The target is a CMP/dCMP-type deaminase domain-containing protein, possibly just one domain of it. The site is formed mostly by loops, with some helix and a little strand, and mixes charged, aromatic and aliphatic side chains.

Target sequence: MSRLDWKQYALMIAKVASARSEDPYQQVGACVLRKDHSVACVGYNGAPPGVEIDWSNRDERRARVIHAEANAFRYLRPQEGYLLAATLLPCRSCIQLAASYGIDKIVYADEYEKDDMAHKLCAEFGIELVKITPG

The binder is a 119-residue nanobody, starting as: QVQLVESGGGLVQAGGSLRLSCAASGITFSNYAMGWYRQAPGKERELVAGIIINNGIIYYADSVKGRFTISRDNAKNTVYLQMNSLKPEDTAVYYCAAESGGYDGKLYWGQGTQVTVSS

Numbering is sequential along each chain. Structures and binding effects are computational predictions, not experimental measurements. Substitutions are always in the binder, and each variant is built on the working design, the best so far.

## Variant 1: positions 26 and 104

We begin with p.Gly26Lys in CDR1 and p.Asp104Asn in CDR3. The starting design has no reliable pose, so neither old residue has assignable contacts. In predicted binding, the pair makes the binder inferior to the working design. The pose stays uncertain, leaving no structural explanation.

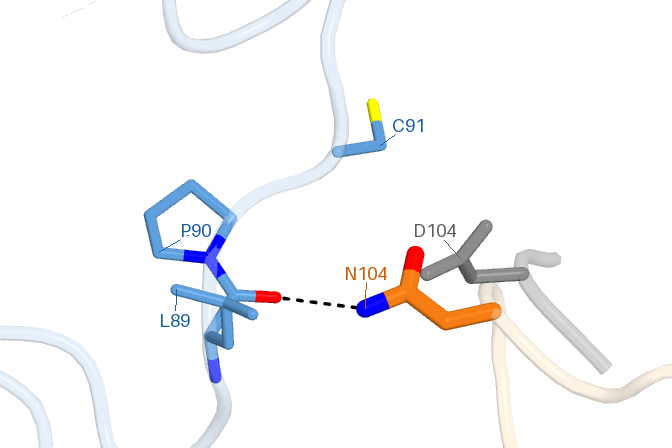
p.Asp104Asn near target Leu89, Pro90 and Cys91, with the old binder laid onto the new pose; old side chains are gray, new ones orange and target residues blue. Throughout, dashed lines are the polar contacts of just the one model drawn; the text counts only contacts that most of the models share.

## Variant 2: position 101

p.Gly101Ile replaces a CDR3 glycine, again without assignable contacts. Our model suggests that it greatly enhances recognition, and it enters the working design. A defined pose emerges, with Ile101 against target Tyr25. The branched side chain probably supplies a hydrophobic anchor while restraining the loop.

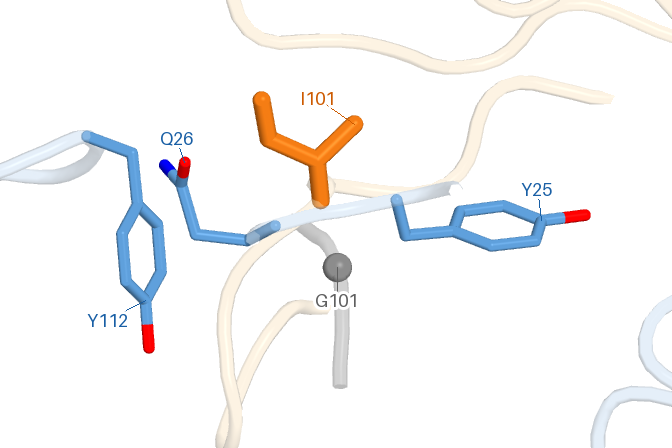
p.Gly101Ile with target Tyr25, Gln26 and Tyr112.

## Variant 3: position 101

p.Ile101Leu alters the residue resting on target Tyr25. With it, the binder is predicted to underperform the working design. Leucine keeps Tyr25, adds target Tyr112 and makes a backbone hydrogen bond to target Gln26. Binder Tyr103 gains target Glu69 and Pro90, while binder Ser100 loses Glu113. These mostly added contacts do not explain the decline; isoleucine's beta branching may suit the loop better.

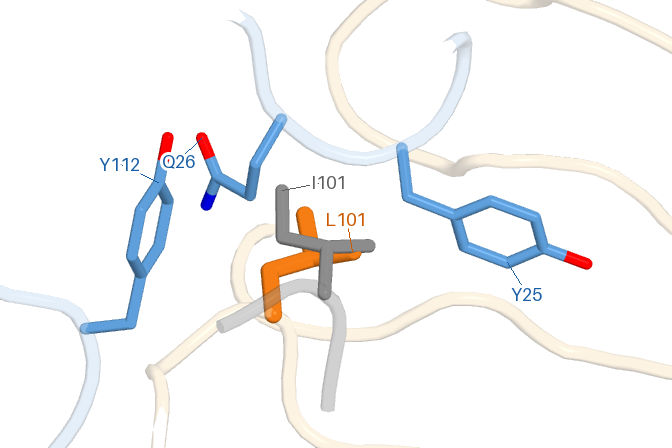
p.Ile101Leu with target Tyr25, Gln26 and Tyr112.

## Variant 4: positions 32 and 105

p.Tyr32Arg changes a CDR1 residue grazing target Glu113, and p.Gly105Ala a CDR3 residue whose backbone hydrogen-bonds to target Arg58. Together they leave predicted binding far inferior to the working design. The pose becomes unreliable, and either substitution could be responsible.

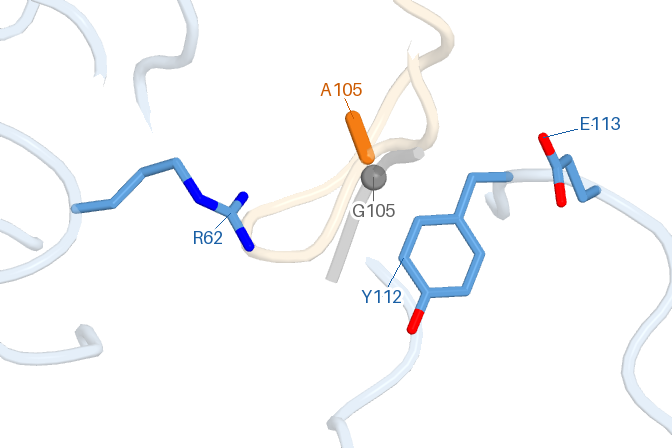
p.Gly105Ala with target Arg62, Tyr112 and Glu113.

## Variant 5: position 32

p.Tyr32Asn, alone, replaces the same ring beside target Glu113. The model suggests that it severely hinders recognition, with no dependable pose. So light a contact hardly explains this; the tyrosine may instead support the binder's own loops.

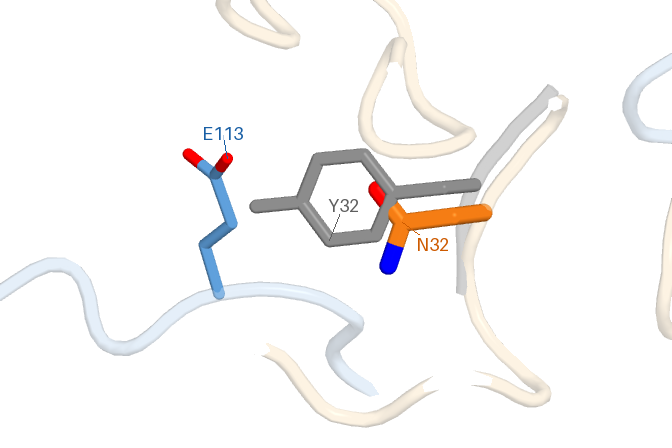
p.Tyr32Asn with target Glu113.

## Variant 6: position 105

p.Gly105Trp adds bulk where the backbone bonds to target Arg58. The binder is expected to track the working design closely, so glycine stays. Tryptophan keeps that bond and lies against target Arg61 and Arg62, perhaps offset by binder Ser100 losing Glu113. This tolerance makes p.Tyr32Arg the likelier culprit in variant 4.

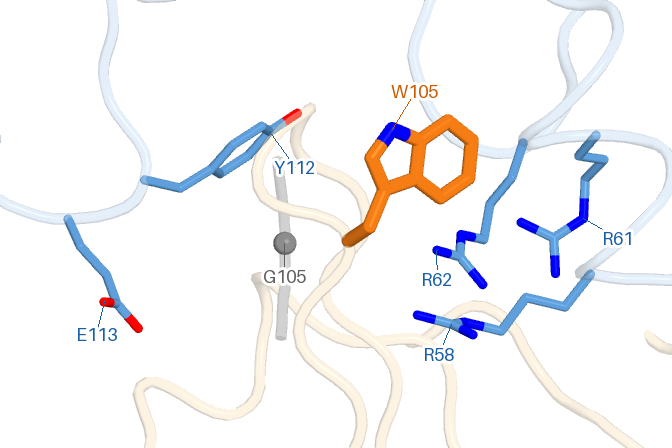
p.Gly105Trp with target Arg58, Arg61 and Arg62.

## Variant 7: position 102

p.Gly102Asp replaces a CDR3 glycine that brushes target Arg62, Leu88 and Tyr112. It makes the binder far inferior in predicted binding, and the pose is no longer trustworthy. There may be no room for a side chain, or the loop may need glycine's backbone freedom.

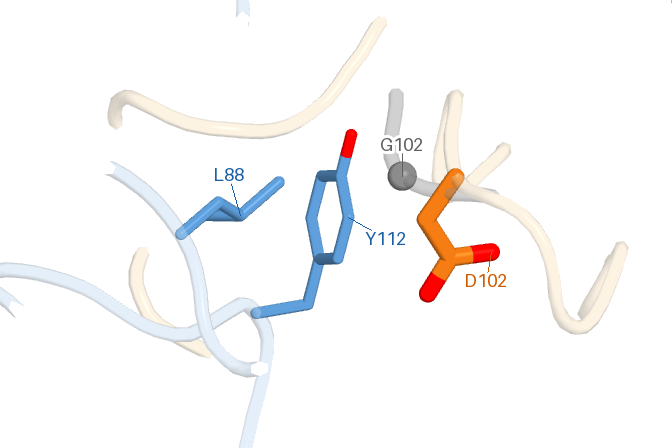
p.Gly102Asp with target Leu88 and Tyr112.

## Variant 8: positions 31 and 33

p.Asn31Asp and p.Ala33Leu both lie in CDR1. Asn31 contacts target Tyr112 and hydrogen-bonds to its backbone, while Ala33 sits against target Tyr25. Our model suggests that the pair strongly hinders recognition, leaving no settled pose. Aspartate near an acidic target stretch and leucine crowding Tyr25 are both plausible causes.

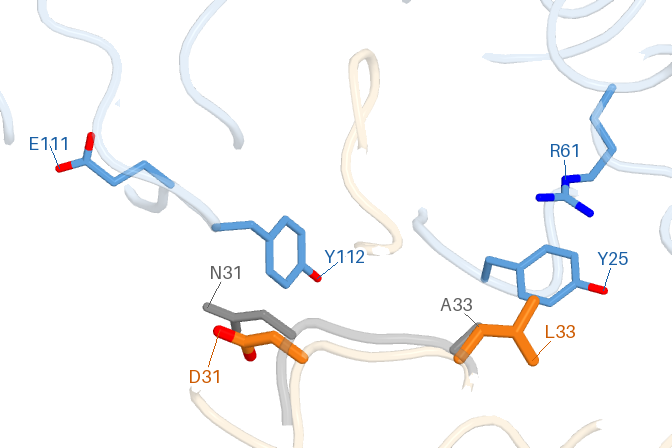
p.Asn31Asp and p.Ala33Leu with target Tyr25, Glu111 and Tyr112.

## Variant 9: positions 52 and 103

p.Ile52Val shortens a CDR2 residue lying on target Pro24 and Tyr25. p.Tyr103His replaces a CDR3 ring that contacts target Val28 and His67 and bonds to the Ala68 backbone, while its own backbone bonds to target Arg62. With both, the binder is predicted to fall far behind the working design. The pose is uncertain; either smaller side chain might underfill its site.

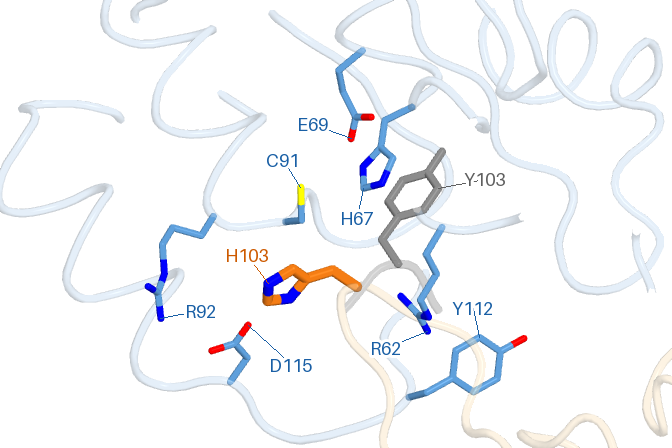
p.Tyr103His with target Arg62, His67, Glu69 and Cys91.

## Variant 10: positions 57 and 102

p.Ile57Met changes a CDR2 contact with target Pro24, and p.Gly102Trp replaces the glycine skirting target Arg62, Leu88 and Tyr112. Predicted binding is far inferior, without a credible pose. Variant 7 casts suspicion on position 102, but this pair cannot settle it.

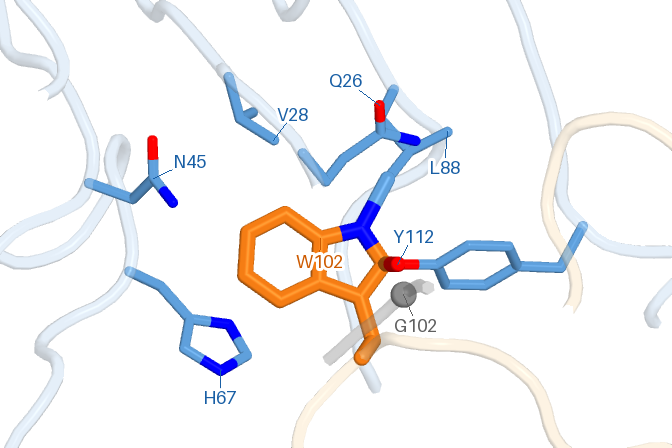
p.Gly102Trp with target Gln26, Val28, His67, Leu88 and Tyr112.

## Variant 11: positions 99 and 104

p.Glu99Gln and p.Asp104Gln neutralize two CDR3 acids. Glu99 lies along target Arg58 and forms salt bridges with it and Arg61; Asp104 only grazes target Arg62, Cys91 and Glu113. The model suggests sharply poorer recognition and gives no firm pose. Losing the salt bridges is the likelier cause, though it is not isolated.

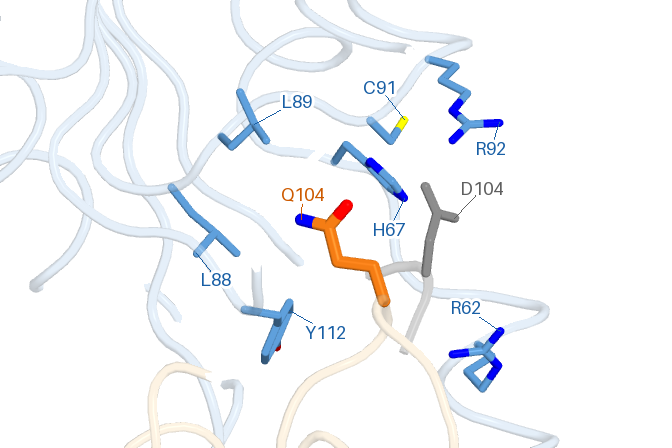
p.Asp104Gln with target Arg62, Cys91, Arg92 and Tyr112.

## Variant 12: position 31

p.Asn31Arg lengthens the residue that touches target Tyr112 and bonds to its backbone. Predicted binding stays about level with the working design, which keeps asparagine. Arginine retains the Tyr112 packing, bonds instead to the target Glu111 backbone and forms a salt bridge with target Asp110. Solvent exposure may make that bridge worth little.

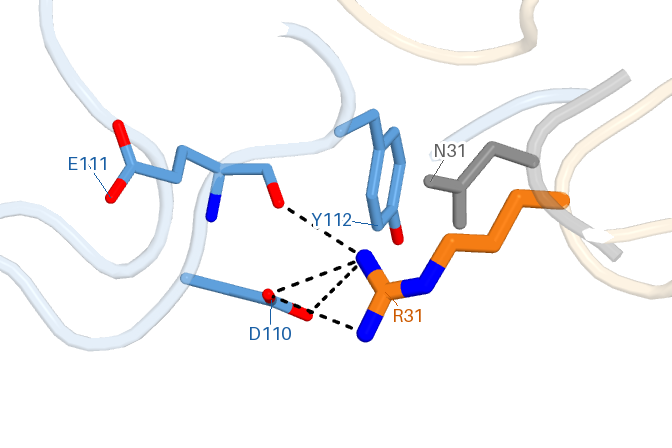
p.Asn31Arg with target Asp110, Glu111 and Tyr112.

## Variant 13: position 102

p.Gly102Trp now appears alone, beside target Arg62, Leu88 and Tyr112. It leaves the binder far inferior in predicted binding, with no reliable pose. This suffices to account for variant 10, leaving p.Ile57Met unjudged. Aspartate and tryptophan both fare badly, pointing to space or backbone geometry rather than charge.

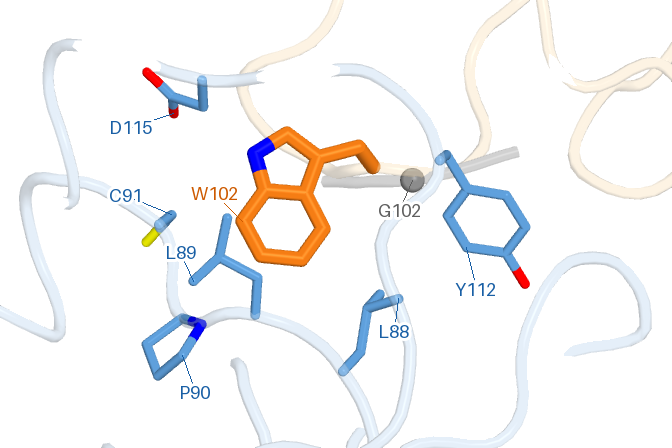
p.Gly102Trp with target Leu88, Cys91, Tyr112 and Asp115.

## Variant 14: positions 55 and 100

p.Asn55Leu replaces a CDR2 hydrogen-bond partner of the target Pro24 backbone, and p.Ser100Phe enlarges a CDR3 residue against target Glu113. Our model suggests that they greatly hinder recognition, and the pose is undefined. Leucine's side chain cannot hydrogen-bond and phenylalanine may crowd its neighbours; either could matter.

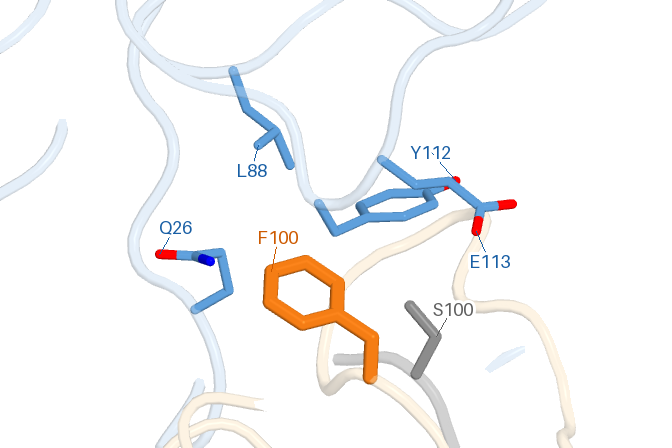
p.Ser100Phe with target Gln26, Leu88, Tyr112 and Glu113.

## Variant 15: positions 103 and 104

p.Tyr103Phe removes the hydroxyl from the ring by target Val28, His67 and Ala68. p.Asp104Glu extends the acid near target Arg62, Cys91 and Glu113. With both, the binder is expected to bind far less well than the working design. No dependable pose remains, perhaps through a lost bond to Ala68 or repulsion from Glu113.

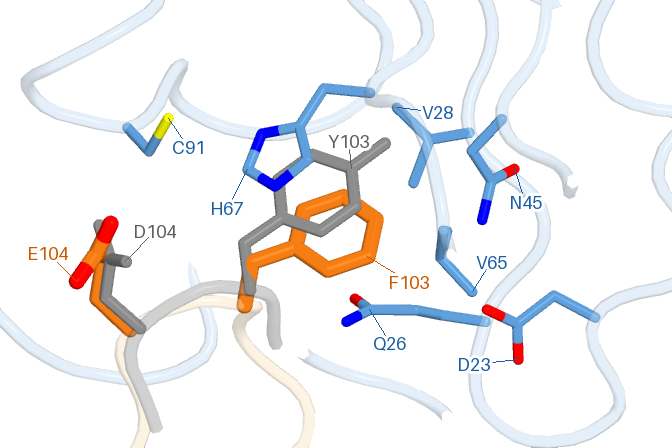
p.Tyr103Phe and p.Asp104Glu with target Gln26, Val28, His67 and Cys91.

## Variant 16: position 103

p.Tyr103Arg replaces that same ring on target Val28 and His67. In predicted binding it makes the binder superior, and it is carried forward. Arginine forms a salt bridge with target Glu69, hydrogen-bonds to His67 and the Leu88 and Leu89 backbones, and lies against Leu88 and Cys91. Binder Asp104 gains a backbone bond to target Arg62, while binder Asn31 loses its bond to Tyr112. A long, cationic donor seems well matched to this pocket's carboxylate and carbonyls.

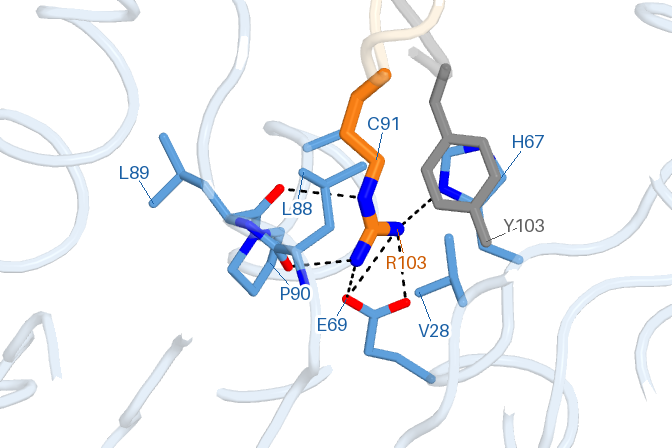
p.Tyr103Arg with target His67, Glu69, Leu88, Leu89 and Cys91.

## Variant 17: positions 54 and 104

p.Asn54Arg changes a CDR2 residue with no persistent target contact. p.Asp104Tyr replaces an acid that bonds through its backbone to target Arg62 but sits near the like-charged Glu113. Our model suggests that the pair enhances recognition, and both are kept.

Arg54 hydrogen-bonds to target Tyr112. Tyr104 keeps the Arg62 bond, packs against target Cys91, Glu113 and Asp115, and hydrogen-bonds to Asp115 and the Arg92 backbone. The binder backbone gains bonds to target Glu113 at positions 103 to 105, and to Gln26 at 101. Relieved repulsion may let CDR3 settle, although neither substitution can be credited alone.

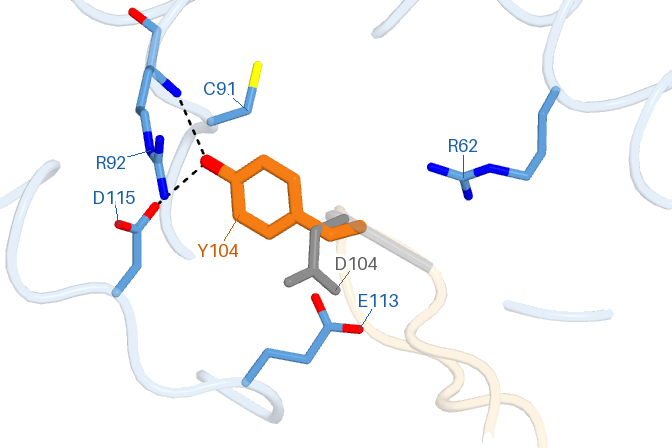
p.Asp104Tyr with target Arg62, Cys91, Arg92, Glu113 and Asp115.

## What the predictions favor

The best design combines p.Asn54Arg, p.Gly101Ile, p.Tyr103Arg and p.Asp104Tyr. It has a confidently modelled interface and is predicted to bind far better than the start.

Final sequence: QVQLVESGGGLVQAGGSLRLSCAASGITFSNYAMGWYRQAPGKERELVAGIIIRNGIIYYADSVKGRFTISRDNAKNTVYLQMNSLKPEDTAVYYCAAESIGRYGKLYWGQGTQVTVSS

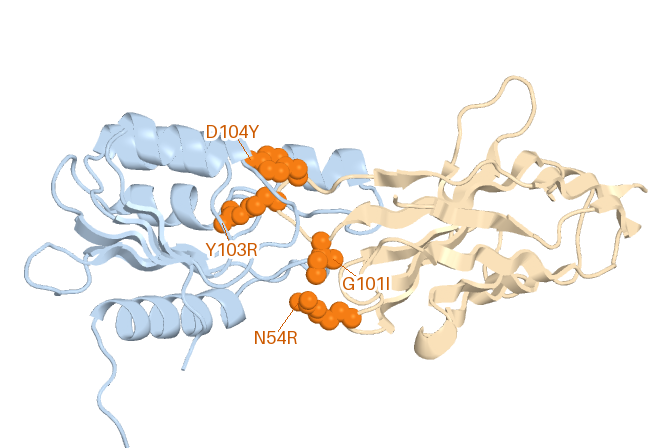
The final complex, with the target pale blue, the binder pale orange and side chains differing from the start as orange spheres.

The predictions favor an interface led by CDR3: a beta-branched hydrophobe at binder position 101 against target Tyr25, glycine at 102, and arginine at 103 reaching target Glu69. Less certainly, they favor an acid at 99 facing target Arg58 and Arg61, and tyrosine at 104 beside target Glu113 and Asp115, paired with arginine at 54.

Around this core, binder Ala33, Ile52 and Asn55 meet target Pro24 and Tyr25, while binder Leu47 and Tyr59 cover the target's Trp55 and Ser56 patch. Binder positions 31 and 105 accept arginine and tryptophan, respectively, without clear predicted gain. The models argue against replacing binder Tyr32 or Gly102 or using leucine at 101, and more tentatively against bulk at 33 or 100 and negative charge near target Glu113.